The target is a HutD family protein from Microbacteriaceae.

Target sequence: MERGAAIRPVRELPATRWRNGLGMTRQVASSSGSEQPDWRISIATVTDGTAFSTFSGYGRAFTPLAAGRISLLQGGVELSPDADGAVRFDGGVAISARVRGGASLAVNVMARTGLHECSRWRTVTGDFVNDDPSIRAVILAGGAVATLDGVKVSAPAVIEPGSFVQCTRARFLEIHICSTTTDSSYRQGHLS

Starting binder: SDEEEFEEKLAEFMDLFVVLADEKGPKEFKKLFRQNLEELLEEYGVDVEEVYEEFMEYIKEERQ

In silico complex, binder last:
Amino acid sequence: MERGAAIRPVRELPATRWRNGLGMTRQVASSSGSEQPDWRISIATVTDGTAFSTFSGYGRAFTPLAAGRISLLQGGVELSPDADGAVRFDGGVAISARVRGGASLAVNVMARTGLHECSRWRTVTGDFVNDDPSIRAVILAGGAVATLDGVKVSAPAVIEPGSFVQCTRARFLEIHICSTTTDSSYRQGHLS
Amino acid sequence: SDEEEFEEKLAEFMDLFVVLADEKGPKEFKKLFRQNLEELLEEYGVDVEEVYEEFMEYIKEERQ
């Protein structure tokens, strides 16, 4: 998908089946096209009983799209989600998944050490514009239908940067990724 | 409310199955679809037979 597409249904994203055959990964965004980008955002279809591949040097944040249906285990111990449902772990550790209902969707964020990531749910009624430059992806969920220029797109979908959409009560998952060394809005030495 | 919660869970069901339709073969898709829908309807006390009866009344009225 070229830059400038407004809303991309998740089912249309580039998809790769896992080597173990137990899941599917769809690319949402990455910092570069290299095989080892500084960060990558994807949507996974996870089936019950699967084991995740390991990725040393990355931290991972794993946010289910349906609360309470995916449990991640390390050594048989369930990892706890944060307030937005994200489970964070070192990408180099062995993780397995239990999935109520057999399969479910989750957003997977991989970010190298030294990067900070944050995922936040929002409920939006009416107009929405993805124009915050700190946001790396915005994911429409919750069965919502969003409209851009008279074209309707059903959840789940990715809302591209600069997109203006109209929707009736939608859940968005906003994903931020930034350097841990810079979080200031102050300006210094700027002439304008 | 239970009605509002059911609508949210139904929406989550739709999100999943829209994607699974492109990932699963017909037999596996139908098995998962049935299992998950039946669980959802049972959890919220929605009887599939009542839905069927309401649907049949609907098409009878449409055909008059």

All structures and outcomes here come from computational prediction and assessment of the interface, not from measurement.

What does Ala11Pro + Asp15His + Glu23Leu do in the binder's first helix? It is strongly disfavored by the calculation, leaving no reliable pose. Originally, Asp15 hydrogen-bonds to the backbone of target Gly142 and Gly143, while Glu23 makes a salt bridge with target Arg26. Losing these carboxylates could hurt, as could a helix-breaking proline.

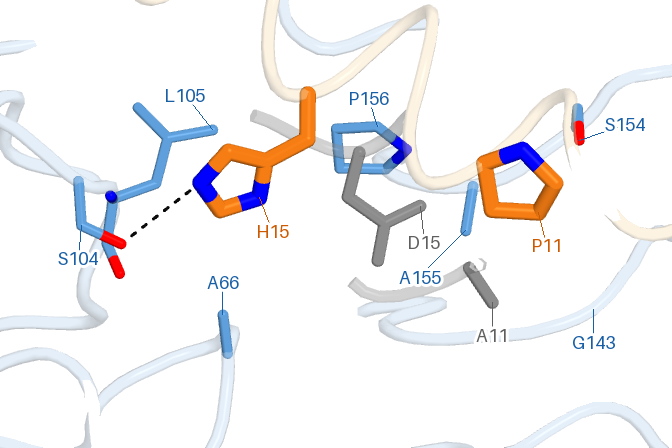
Asp15His and Ala11Pro near target Gly143 and Pro156, with old side chains gray, new ones orange and target residues blue. The close-ups each come from a single predicted structure, whose polar contacts are dashed; the text follows the consensus of the predictions, so the two can differ.

How does Gln35Glu fare in the second helix? It outperforms the start in silico and becomes the baseline, the design that later substitutions build on. Both side chains only graze target Gly101, and binder Ala11 and Glu12 lose some packing, so the contacts don't explain the gain.

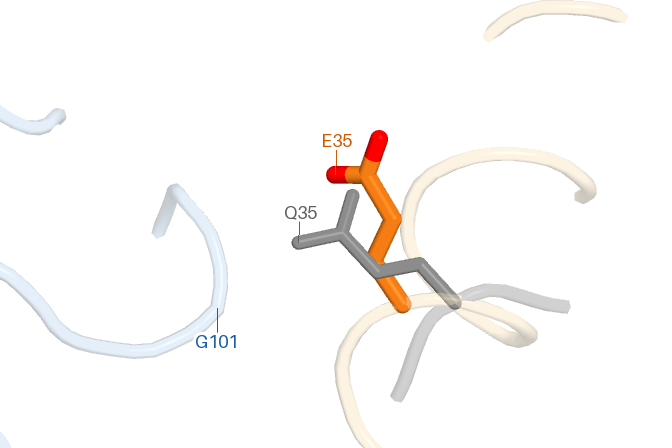
Gln35Glu beside target Gly101.

What about Phe13Arg, in the first helix? The calculation is essentially indifferent, and the baseline stays. Like phenylalanine, arginine rests against target Arg69, which may make up for the nearby like charge and for binder Asn36 losing its hydrogen bond to that residue.

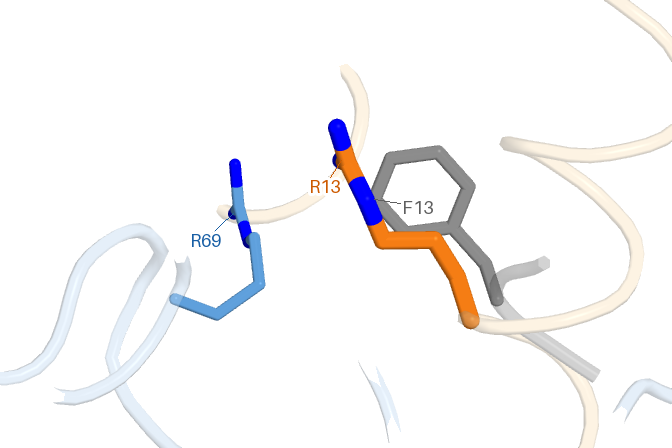
Phe13Arg beside target Arg69.

What happens with Leu16Ala + Glu23Leu + Arg63Ile? It underperforms badly in silico, with no dependable placement. Alanine shrinks the side chain that met target Ser104 and Leu105, and leucine cannot replace Glu23's polar bonds. These losses probably outweigh any relief from removing the third helix's Arg63 beside target Arg11.

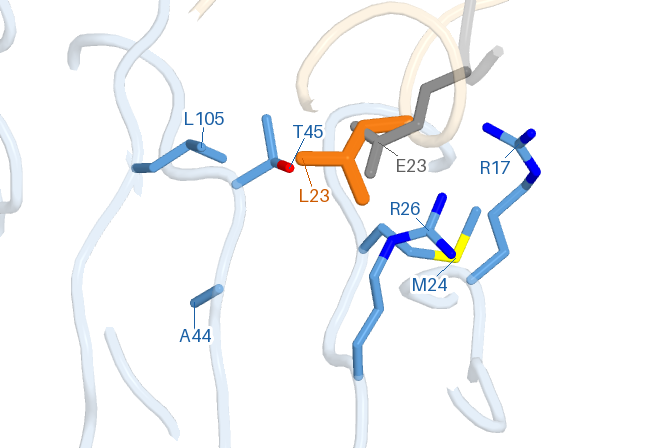
Glu23Leu, overlaid on the earlier pose, near target Arg26 and Thr45.

Where does Ala11Pro + Glu23Lys + Glu62Arg land? The calculation heavily disfavors it and settles on no trustworthy pose. Lysine would face positively charged target Arg26, the third helix's new arginine would approach target Arg11, and proline may distort the first helix.

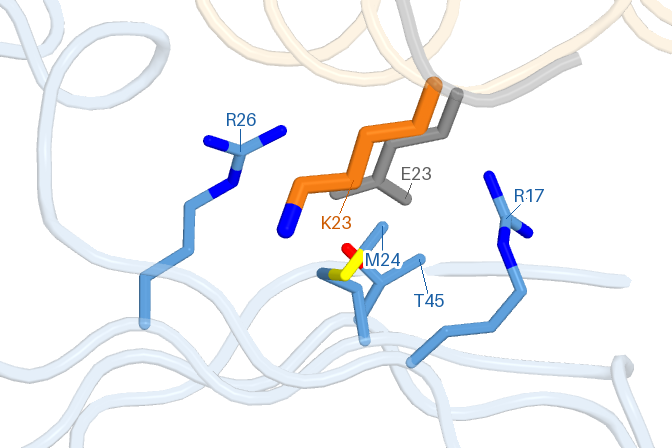
Glu23Lys, overlaid on the earlier pose, near target Arg17 and Arg26.

How does Leu20Ile + Asp22Glu + Glu35Arg compare? It underperforms the baseline in silico, despite local gains: Ile20 reaches target Ser104, Glu22 forms a salt bridge with target Arg11, and Arg35 leans on target Gly101. The cost may lie with binder Asp15, which loses some packing and its hydrogen bond to target Gly142, or with giving up Glu35.

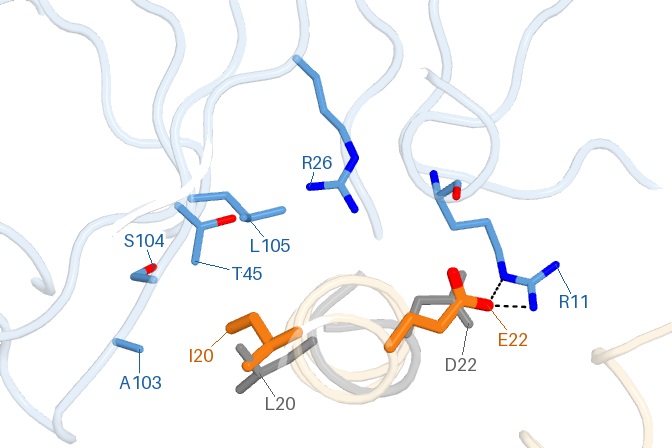
Leu20Ile and Asp22Glu near target Arg11, Ala103 and Ser104.

And Asp15Ala + Glu23Ser + Leu32Ile? This round is sharply disfavored by the calculation, and its pose is uncertain. Alanine's side chain cannot hydrogen-bond to the target's glycine loop, and serine lacks glutamate's reach and charge. Reshaping second-helix Leu32, which lay against target Gly102, may also contribute.

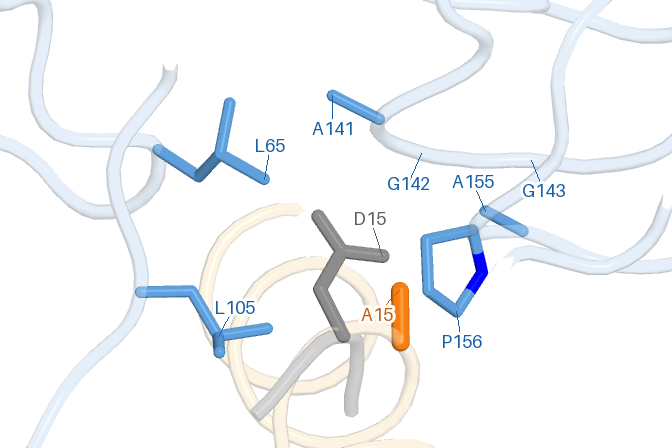
Asp15Ala near target Ala141, Gly142 and Gly143.

What comes of Asp15Glu + Glu23Leu + Asn36Phe? It greatly underperforms in silico, without a credible pose. Position 15 keeps its charge but lengthens, and position 23 again turns nonpolar. Phenylalanine also cannot supply the hydrogen bonds that second-helix Asn36 made to target Arg69 and the Gly101 backbone.

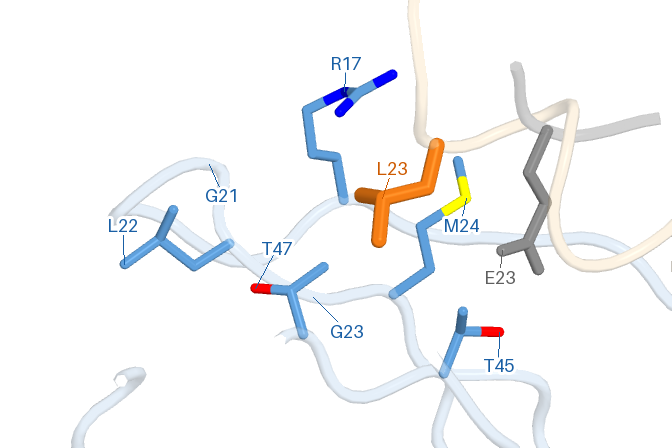
Glu23Leu near target Arg17, Met24 and Thr45.

What does Glu12Asp + Phe13Arg + Lys24Phe bring? It is favored by the calculation, and all three substitutions enter the baseline. In the loop after the first helix, Phe24 settles against target Thr47, where lysine had no lasting contact. Asp12 only brushes the target, and Arg13 remains near target Arg69. Since Phe13Arg alone was neutral, the other two are likelier contributors, though neither is isolated.

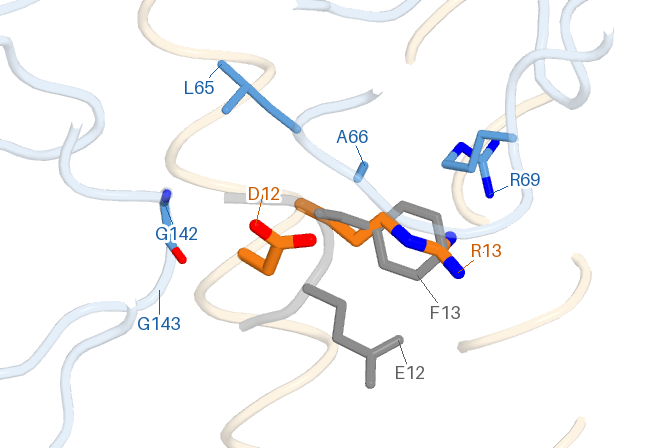
Glu12Asp and Phe13Arg near target Ala66, Arg69 and Gly142.

How about Ala11Ile + Glu23Lys + Glu39Arg? The calculation strongly disfavors it and cannot place the binder reliably. Ala11 had little contact, but Glu23 and second-helix Glu39 formed salt bridges with target Arg26 and Arg100, respectively. Reversing both charges plausibly turns attraction into repulsion.

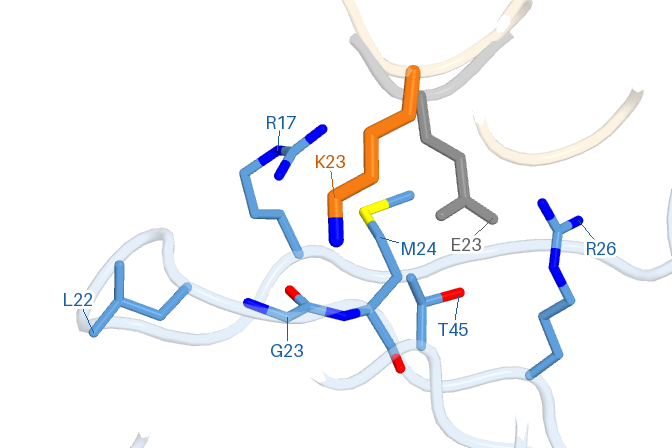
Glu23Lys, overlaid on the earlier pose, near target Met24 and Arg26.

What follows from Asp15Arg + Glu23Met + Glu39Ser? In silico it underperforms severely, with the pose unresolved. Neutral side chains cannot keep those same salt bridges, and arginine seems ill suited to Asp15's place against the backbone of target Gly143.

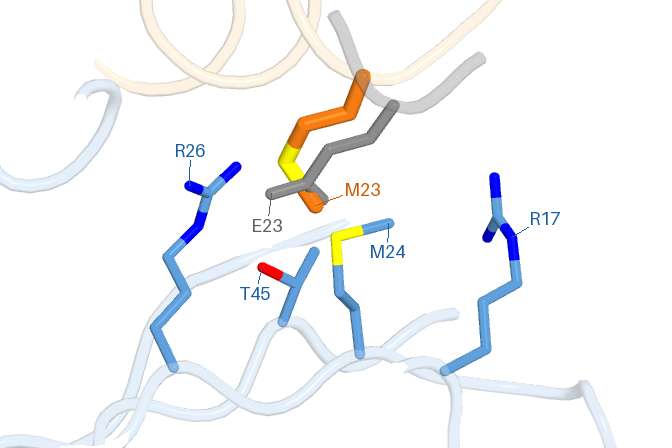
Glu23Met near target Arg26 and Thr45.

What does Leu16Trp do alone? It is disfavored by the calculation. Tryptophan keeps target Leu105, leaves Ser104 and spreads onto Leu65, Ala66, Gly142 and Pro156. Touching more residues need not mean fitting better, and the ring may be too bulky here.

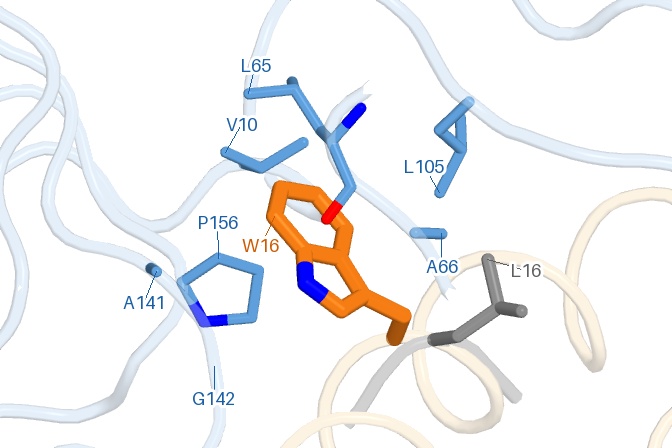
Leu16Trp among target Leu65, Ala66, Leu105 and Pro156.

Where does Asp15Ile + Leu20Asn + Glu39Pro lead? It underperforms by a wide margin in silico, and the binder shifts. Ile15 trades a backbone hydrogen bond for nonpolar contacts, including target Leu65 and Leu105. Asn20 hydrogen-bonds to target Thr45 while binder Glu23 stops doing so. Pro39 gives up the salt bridge to target Arg100 and may disrupt its helix.

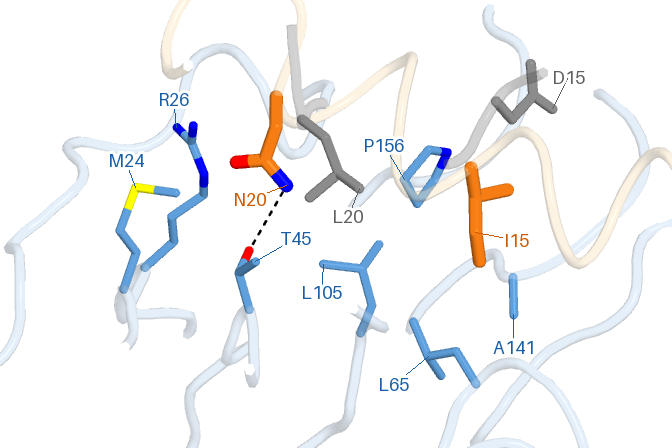
Asp15Ile and Leu20Asn near target Thr45, Leu65 and Leu105.

How does Val19Leu fare in the first helix? The calculation disfavors it. Leucine still meets target Val10, Arg11 and Leu105 but loses Pro156, and binder Glu62 loses its salt bridge to target Arg11. Valine's compact shape seems to suit this largely nonpolar patch better.

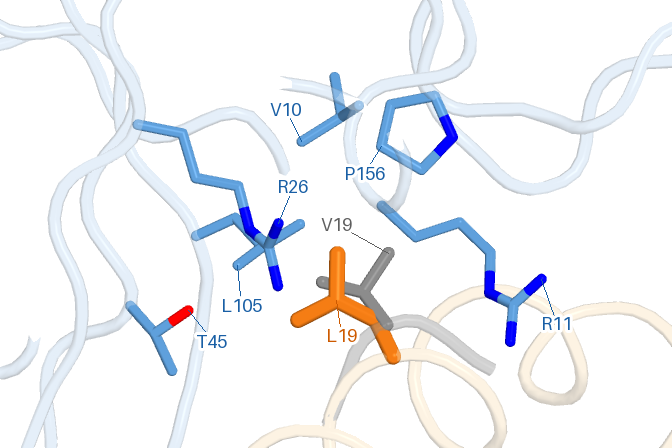
Val19Leu among target Val10, Leu105 and Pro156.

What about Ala11Asn + Leu16Val + Tyr58Lys? It outperforms the baseline in silico and is carried forward. Asn11 rests on target Gly142, the smaller Val16 retains target Ser104 and Leu105, and third-helix position 58 has no steady contact before or after. Binder Asp12 gains a salt bridge with target Arg171. The first helix may sit more comfortably, but no single substitution can take the credit.

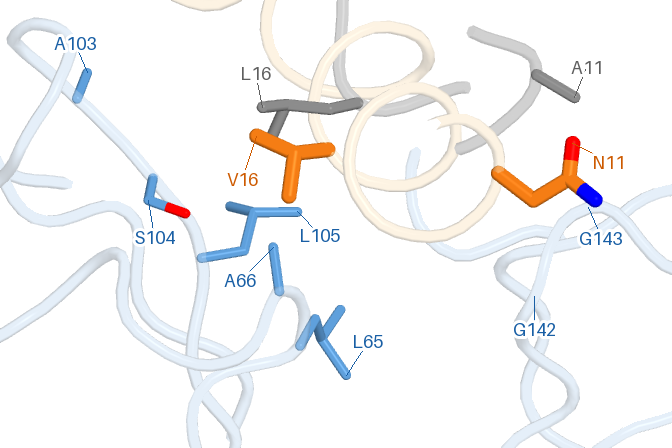
Leu16Val and Ala11Asn near target Ser104, Leu105 and Gly142.

What happens with Val19Ala? It is heavily disfavored by the calculation. Alanine keeps target Val10 but no longer reaches Leu105 or Pro156. Together with the leucine result, this suggests a site with a preferred size, where underfilling costs most.

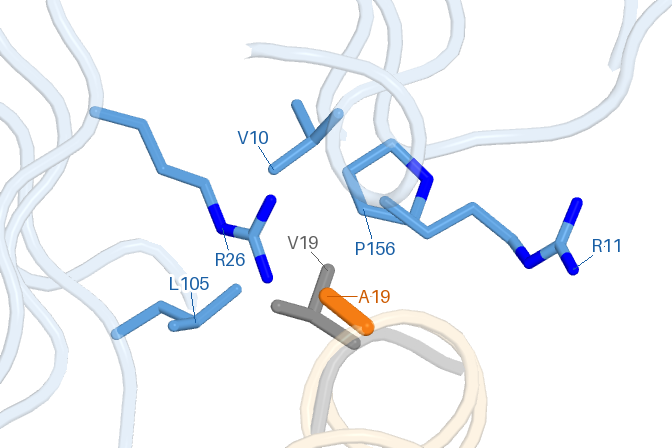
Val19Ala near target Val10, Leu105 and Pro156.

How does Asn11Tyr + Val16Met + Val18Met compare? It underperforms in silico. Tyr11 gives up target Gly142 and merely skims Gly143, Met16 keeps valine's partners, and position 18 switches from target Pro156 to Arg11. Binder Asp12 also loses its salt bridge with target Arg171, so the added bulk may unsettle the first helix.

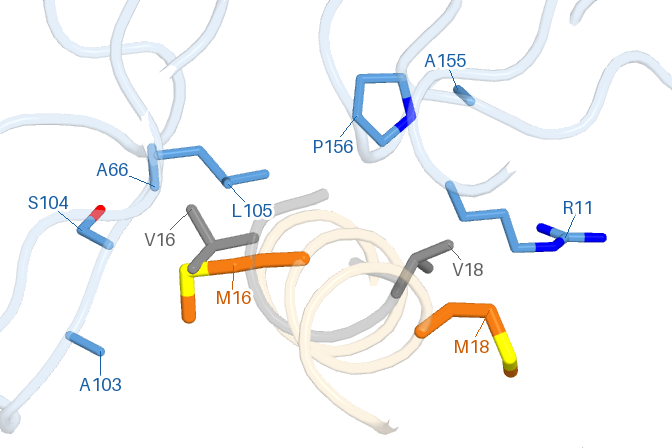
Val16Met and Val18Met near target Arg11, Leu105 and Pro156.

The best design overall carries Ala11Asn + Glu12Asp + Phe13Arg + Leu16Val + Lys24Phe + Gln35Glu + Tyr58Lys. It far outperforms the start in silico, and its interface is confidently predicted.

Final binder: SDEEEFEEKLNDRMDVFVVLADEFGPKEFKKLFRENLEELLEEYGVDVEEVYEEFMEKIKEERQ

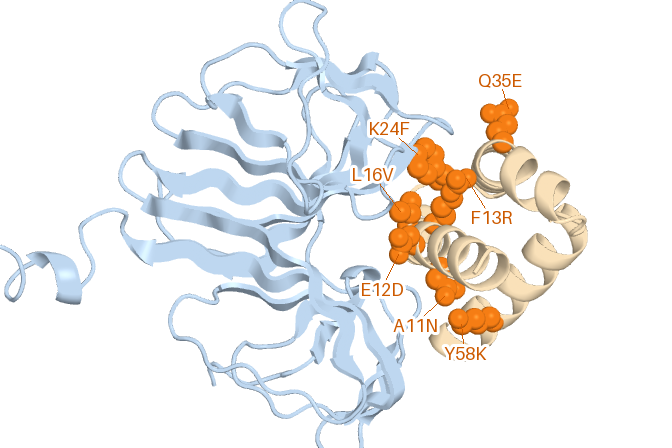
The final complex, with the target pale blue, the binder pale orange and side chains that differ from the start as orange spheres.

Against this target, the predictions favor a first helix with compact nonpolar side chains flanked by acids. The clearest evidence is for binder Val19, against target Val10, Leu105 and Pro156, where both alanine and leucine do worse. Position 16 accommodates valine or leucine against target Ser104 and Leu105, while tryptophan is disfavored.

Among the acids, binder Asp15 hydrogen-bonds to the backbone of target Gly142 and Gly143, and binder Glu23 engages target Arg26 and Thr45. Every round replacing either fares far worse, though neither is ever changed alone. In the final model, binder Asp12 also pairs with target Arg171, binder Asn36 and Glu39 meet target Arg69, and binder Leu20, Phe24 and Leu32 cover target Ala103. The predictions favor keeping this arrangement and avoiding neutralized or reversed interface acids, prolines within the helices, and extra bulk at positions 16 and 19.